User: Which surface does the binder cover? The target is a response regulator from Paracoccaceae: MNNILQDARVLLVEDEMLICLDIEFMLQELGCKVVGPAATVSKALALIEMEQIDLAVLDVNLGHEKSYPIVDRLTLLDIPLLLSTGYAEIDAPYDDCPRLQKPFSRTQLRDRLIRLRAVALDENGAKHDHQVSP

The starting design is a 75-residue minibinder: SSDLEKVYKILAEYYEKLKDMLEKGAKKDNPKLLSDLKILYGLADHFVKKYERVPNFNKEFVKKIAKGAKELLNQ

The predicted pose of the binder on its target:
Amino acid sequence: MNNILQDARVLLVEDEMLICLDIEFMLQELGCKVVGPAATVSKALALIEMEQIDLAVLDVNLGHEKSYPIVDRLTLLDIPLLLSTGYAEIDAPYDDCPRLQKPFSRTQLRDRLIRLRAVALDENGAKHDHQVSP
Amino acid sequence: SSDLEKVYKILAEYYEKLKDMLEKGAKKDNPKLLSDLKILYGLADHFVKKYERVPNFNKEFVKKIAKGAKELLNQ
């Protein structure tokens, strides 16, 4: 019954348009709403400030730049993220981020996003309980 | 629609890029090249099936891309 990905707003950050198209269709078939896609750090950061984002899928390499500033911003906002890349391309301290090596199937993407969203929803419940602020 | 024109542009650009790479001697044992070819074929094939009944969908163009990508995969 419960597709926790239905209507989830997923930021997609990827500079290779073929891969963007592939992941975008996977996310749409999973019931997600795609935010972006963004091909650059500056565009992704702008979307993070302007849009509601529930999850993110980020390529580590965006042409001549790394997506690490995006990771930092999403982590600050407690937005779960999945790195889309190969293992050897992730530098410390980002090498502990959840990741999925390309190419991946819709099932692989779904399973990873479900797990991330489930954990985030539990943490938001705990954070809500701890977040007693004015 | 402008969304379909974006799709046509992406498919064509990547087909020409991958074809050009192979013509310049790139090998299909390159994991990235092989992955991109498989994605290109899969997307083109998917679009033919999904958009079959959309009146302004350029089915013949996308079928040509799918056929070309499959030929590159099989050579």

Advisor: It covers a mostly helical patch, where the target's hydrophobic M17, L18, L21 and F25 lie beside acidic E16 and D22, with P103 in a nearby loop. All structures and outcomes here are computed, not measured. Each trial is compared with the parent, the best design so far.

User: Does changing the binder's L to F at position 43 favour or disfavour binding?

Advisor: It strongly disfavours predicted binding. L43, on helix 2, rests against the target's L18, L21, D22 and F25. The variant has no reliable pose, suggesting that a rigid ring fits poorly here.

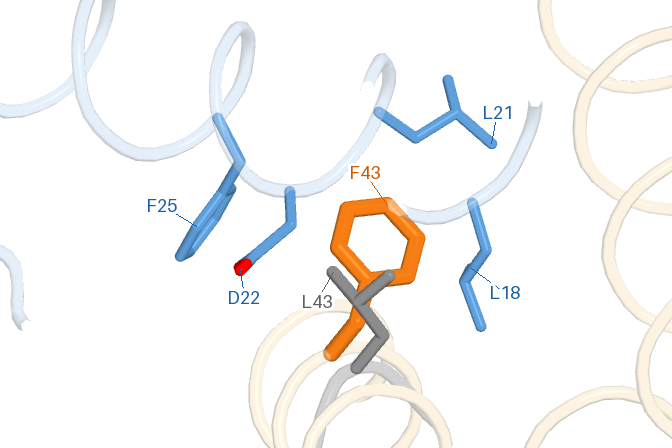
L to F at position 43 beside target L18, L21, D22 and F25, with the old side chain gray, the new orange and target residues blue. These views use one predicted model apiece and draw its polar contacts as dashes; the discussion ignores those that don't recur across predictions.

User: Is S to M at position 2 a stronger binder, a weaker one, or no different?

Advisor: A much stronger binder, as predicted, and the new parent. The loop serine has no lasting target contact, whereas methionine reaches the target's F25, probably covering exposed hydrophobic surface. The binder's I39 also gains contact with target P103.

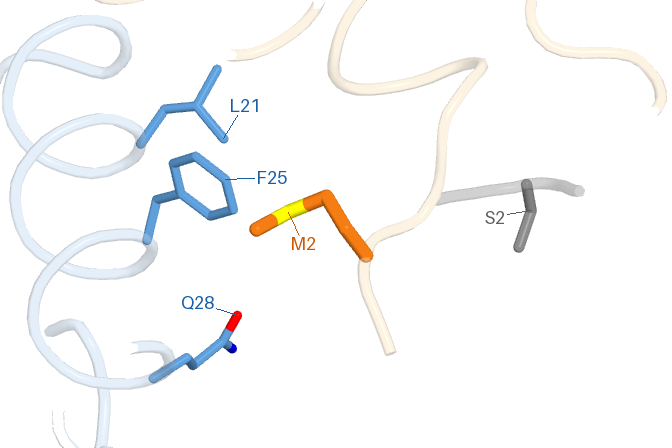
S to M at position 2 near target L21, F25 and Q28, with the old binder overlaid on the new pose.

User: Does M to I at position 2 lose affinity?

Advisor: No, predicted affinity is preserved, and M2 stays. Both side chains lie against target F25, so hydrophobic character seems to matter more than exact shape.

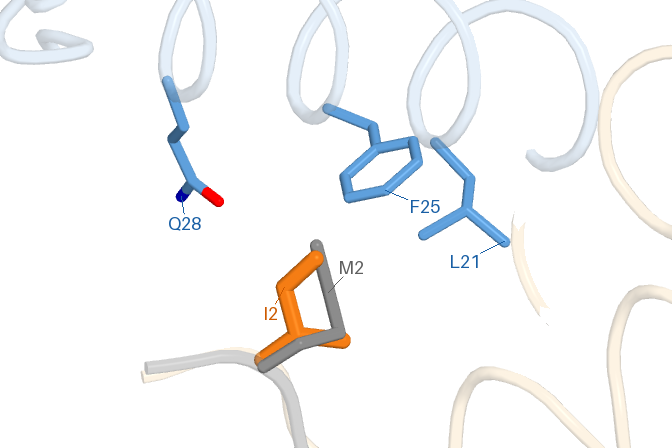
M to I at position 2 near target L21, F25 and Q28.

User: How does Y to F at position 51 affect binding?

Advisor: It has little predicted effect, so Y51 stays. This helix 2 residue loses its contact with target F25, while the binder's F47 picks up target L21, which may compensate.

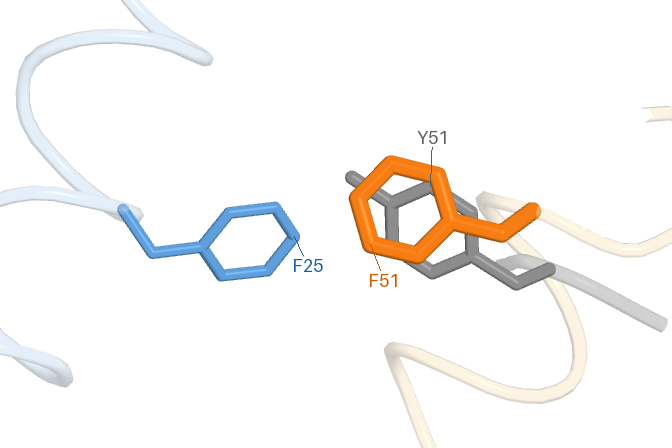
Y to F at position 51 near target F25.

User: Where does Y to R at position 14 fall: stronger, weaker or unchanged?

Advisor: Much weaker, by prediction. Y14, on helix 1, hydrogen-bonds to the backbone of target M17 and lies against M17 and L18. Arginine gives no dependable pose, plausibly because a flexible, charged chain cannot replace a ring that both packs and positions a hydroxyl.

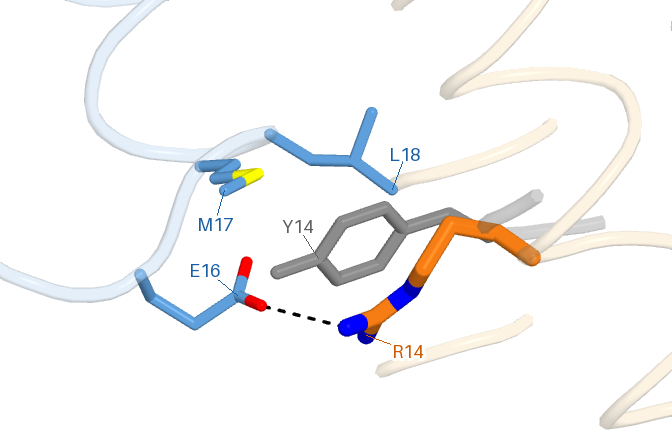
Y to R at position 14 near target E16, M17 and L18.

User: Is affinity lost with L to M at position 43?

Advisor: Yes, predicted affinity falls sharply. The parent's leucine sits against target L21 and D22, and methionine yields no convincing pose. Taken with the phenylalanine result, this suggests the site needs leucine's shape as well as its hydrophobicity.

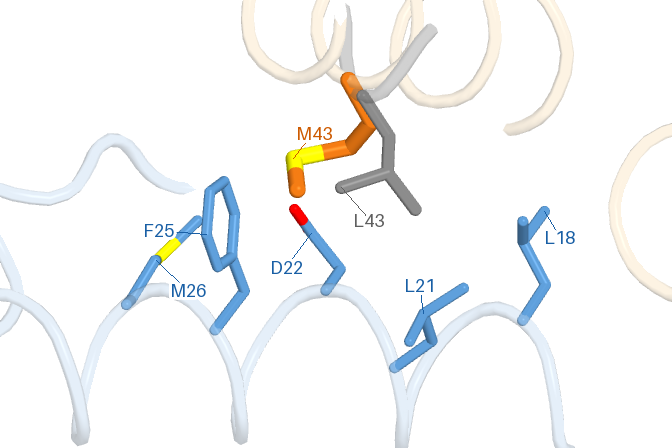
L to M at position 43 near target L21, D22 and F25, with the variant overlaid on the parent's pose.

User: Do I to F at position 10, Y to D at position 14 and S to W at position 35 together favour binding?

Advisor: They strongly disfavour it in the prediction, leaving no reliable pose. In the parent, helix 1's I10 meets target M17, L18 and L21, Y14 bonds to M17, and helix 2's S35 touches P103. Larger rings might crowd the interface, and aspartate might be repelled by target E16, but no single change can be blamed.

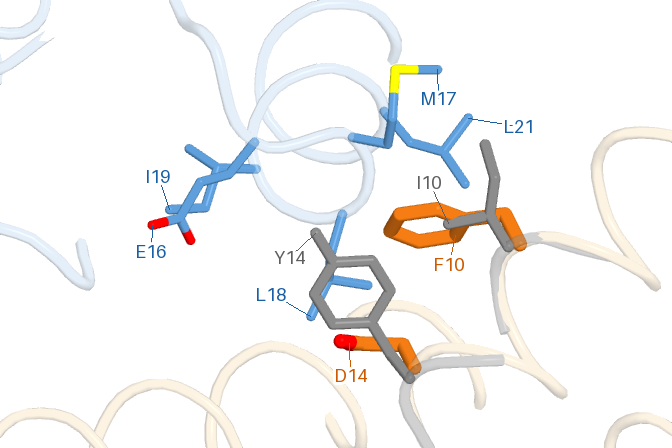
I to F at position 10 and Y to D at position 14 near target E16, M17, L18 and L21, overlaid on the parent's pose.

User: How would you class P to R at position 31?

Advisor: No change in predicted strength, so P31 stays. Both residues touch target Y87 from helix 2, and the added charge finds no salt-bridge partner.

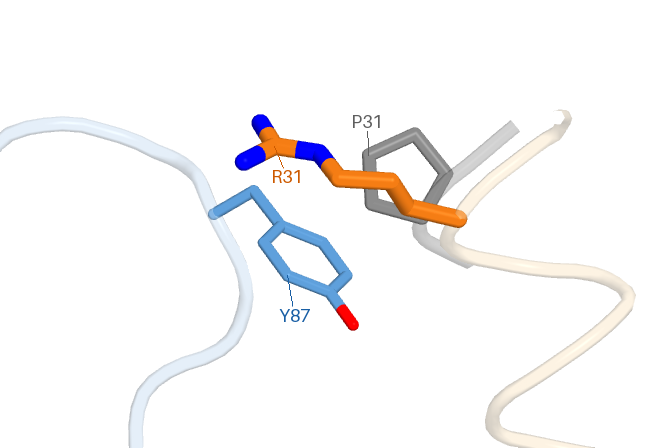
P to R at position 31 beside target Y87.

User: Does combining Y to F at position 14, D to E at position 36 and K to R at position 50 cost affinity?

Advisor: Yes, a large loss is predicted. F14 keeps target L18 but loses both the packing and the hydrogen bond with M17. On helix 2, E36 remains near the like-charged target E16, while R50 keeps target F25 and adds a salt bridge to E29. The missing hydroxyl is a plausible cause, though this trial does not isolate it.

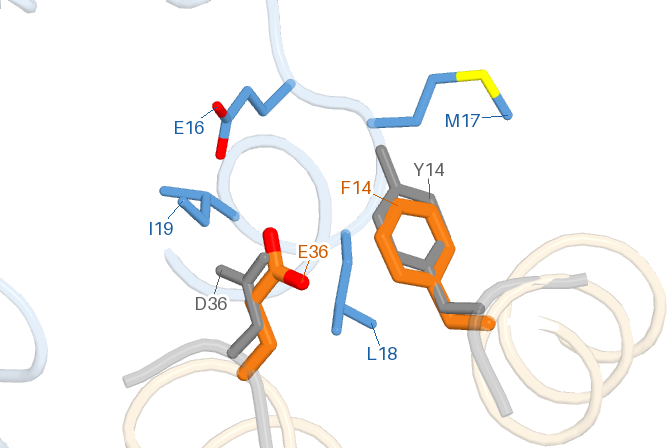
Y to F at position 14 and D to E at position 36 near target E16, M17 and L18.

User: What does H to R at position 46 do for binding?

Advisor: It favours predicted binding and becomes the parent. The helix 2 histidine touches target F25 and E29, hydrogen-bonding to the latter. Arginine keeps F25 and forms salt bridges with D22 and E29, so a long, positive side chain appears to suit this acidic stretch.

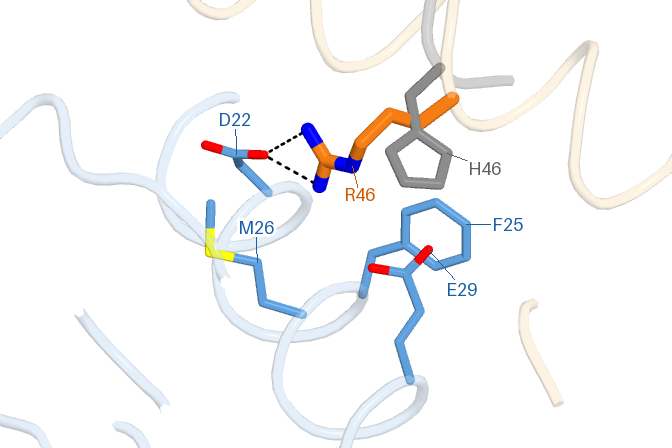
H to R at position 46 among target D22, F25, M26 and E29.

User: Is K to R at position 6 stronger, weaker or the same?

Advisor: About the same, as modelled, so K6 stays. The helix 1 lysine only grazes target E24, while arginine forms a salt bridge with it. That pairing brings no evident benefit, perhaps because water competes for it.

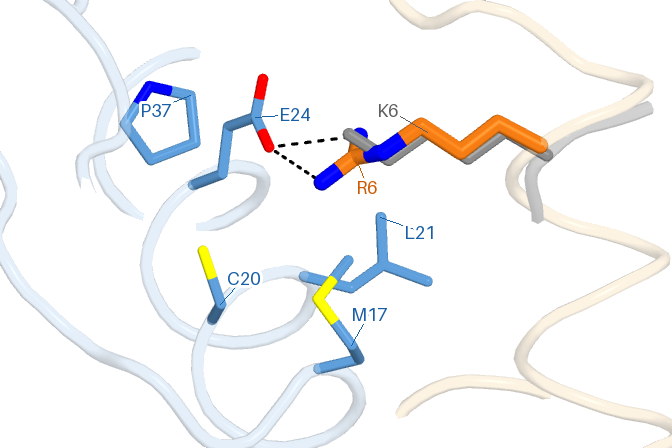
K to R at position 6 near target L21 and E24.

User: Does affinity drop with S to T at position 35, L to I at position 43 and R to I at position 46?

Advisor: Yes, predicted affinity drops steeply. T35 still touches target P103, but I43 trades target F25 for L18 while keeping L21 and D22. I46 gives up arginine's salt bridges and its F25 contact. Lost charge pairing and poorer coverage of F25 could both contribute.

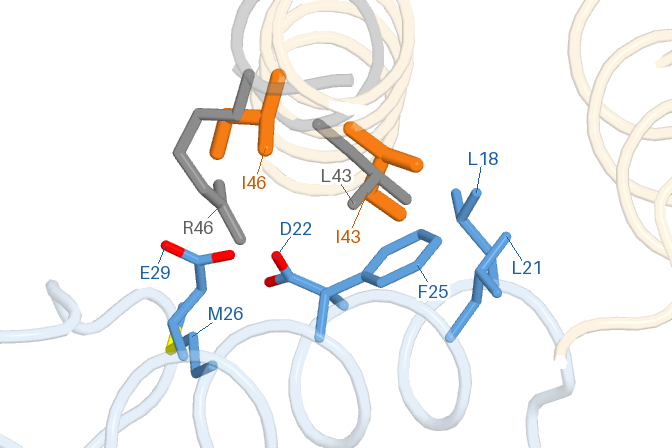
L to I at position 43 and R to I at position 46 near target L18, L21, D22, F25 and E29.

User: Does R to K at position 46 help or hinder binding?

Advisor: Neither, in the prediction, and R46 stays. Lysine lies against target F25 without the salt bridges to D22 and E29. Those specific bridges therefore seem dispensable, and positive charge near the acids may be enough.

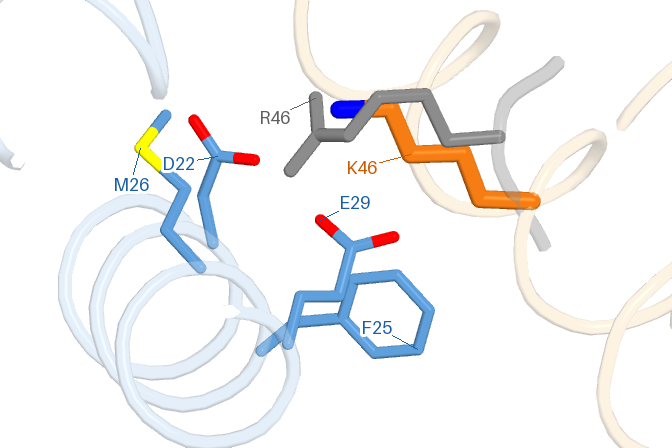
R to K at position 46 near target D22, F25 and E29.

User: How do you class V to A at position 7, I to V at position 10 and F to L at position 47 together?

Advisor: As a stronger predicted binder, and all three carry forward. On helix 1, A7 now only brushes target L21, while V10 retains M17, L18 and L21. On helix 2, L47 keeps F25 but releases L21. The binder's K38 gains target P103, and R46 gains target M26. Smaller side chains may let the helices settle more snugly, though the credit belongs to the group.

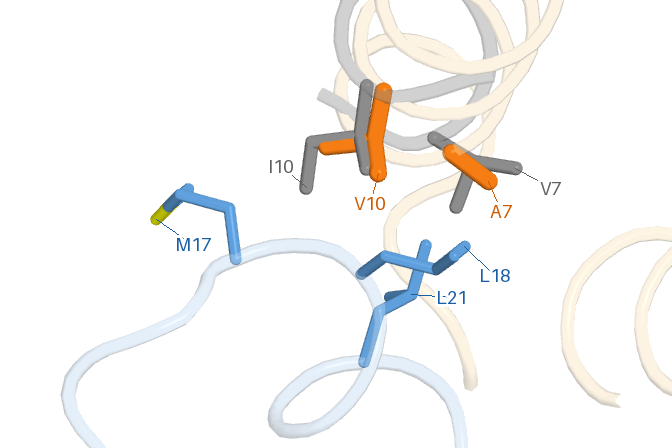
V to A at position 7 and I to V at position 10 beside target M17, L18 and L21.

User: Is affinity lost with M to W at position 2, K to R at position 32 and S to Y at position 35?

Advisor: Yes, the predicted loss is large. W2 adds target E24 and Q28 to methionine's L21 and F25. R32, on helix 2, keeps the salt bridge to target E16. Y35 adds target I19 and K102 to P103, while the binder's K38 loses P103. These mostly expanded contacts do not explain the decline.

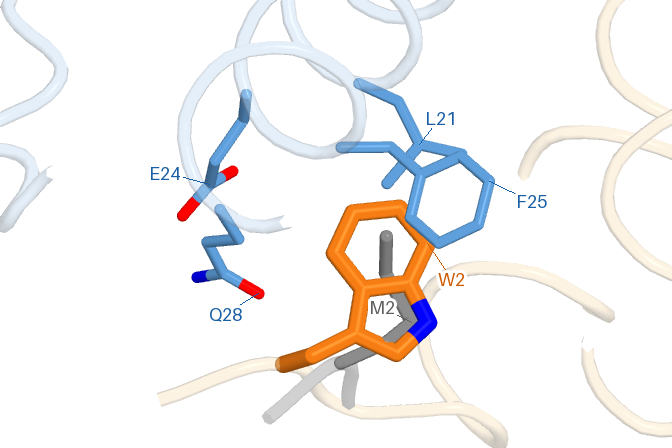
M to W at position 2 near target L21, E24, F25 and Q28.

User: Does K to A at position 50 favour or disfavour binding?

Advisor: It is predicted to do neither, so K50 stays. Lysine rests on target F25, which alanine scarcely reaches, suggesting that this contact contributes little.

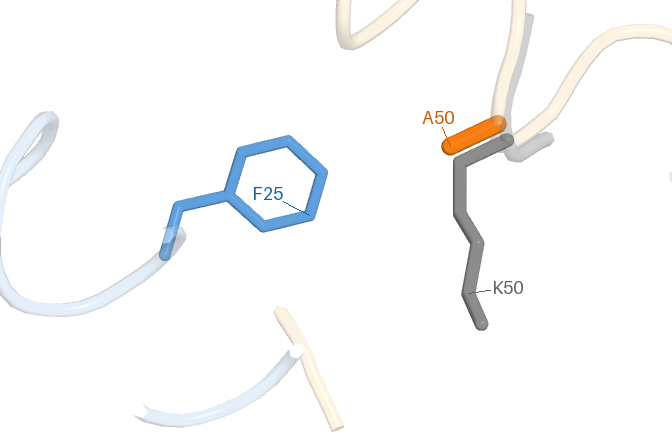
K to A at position 50 near target F25.

User: Which design is best overall, and what does this target want?

Advisor: The best carries M2, A7, V10, R46 and L47. It has a confidently modelled interface and is predicted to bind far better than the start: SMDLEKAYKVLAEYYEKLKDMLEKGAKKDNPKLLSDLKILYGLADRLVKKYERVPNFNKEFVKKIAKGAKELLNQ

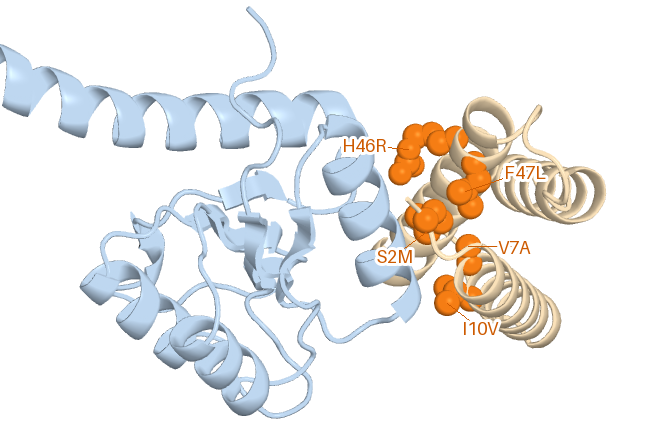
The final complex, with the target pale blue, the binder pale orange and side chains that differ from the start as orange spheres.

The predictions favour well-fitted hydrophobic coverage of the target's M17, L18, L21 and F25. On the binder, that means methionine or isoleucine at position 2, leucine at 43, tyrosine at 14 with its backbone hydrogen bond, and the smaller A7, V10 and L47 as a set. Position 46 suits arginine or lysine, facing target D22 and E29. Binder I39 and L40 also cover target L18 but go untested, while positions 6, 31, 50 and 51 tolerate the changes tried.

The predictions argue against replacing Y14 or L43, and against combinations that put bulky rings at positions 2, 10 or 35, although those rings are never tested alone. An extra contact or salt bridge does not by itself mean stronger predicted binding.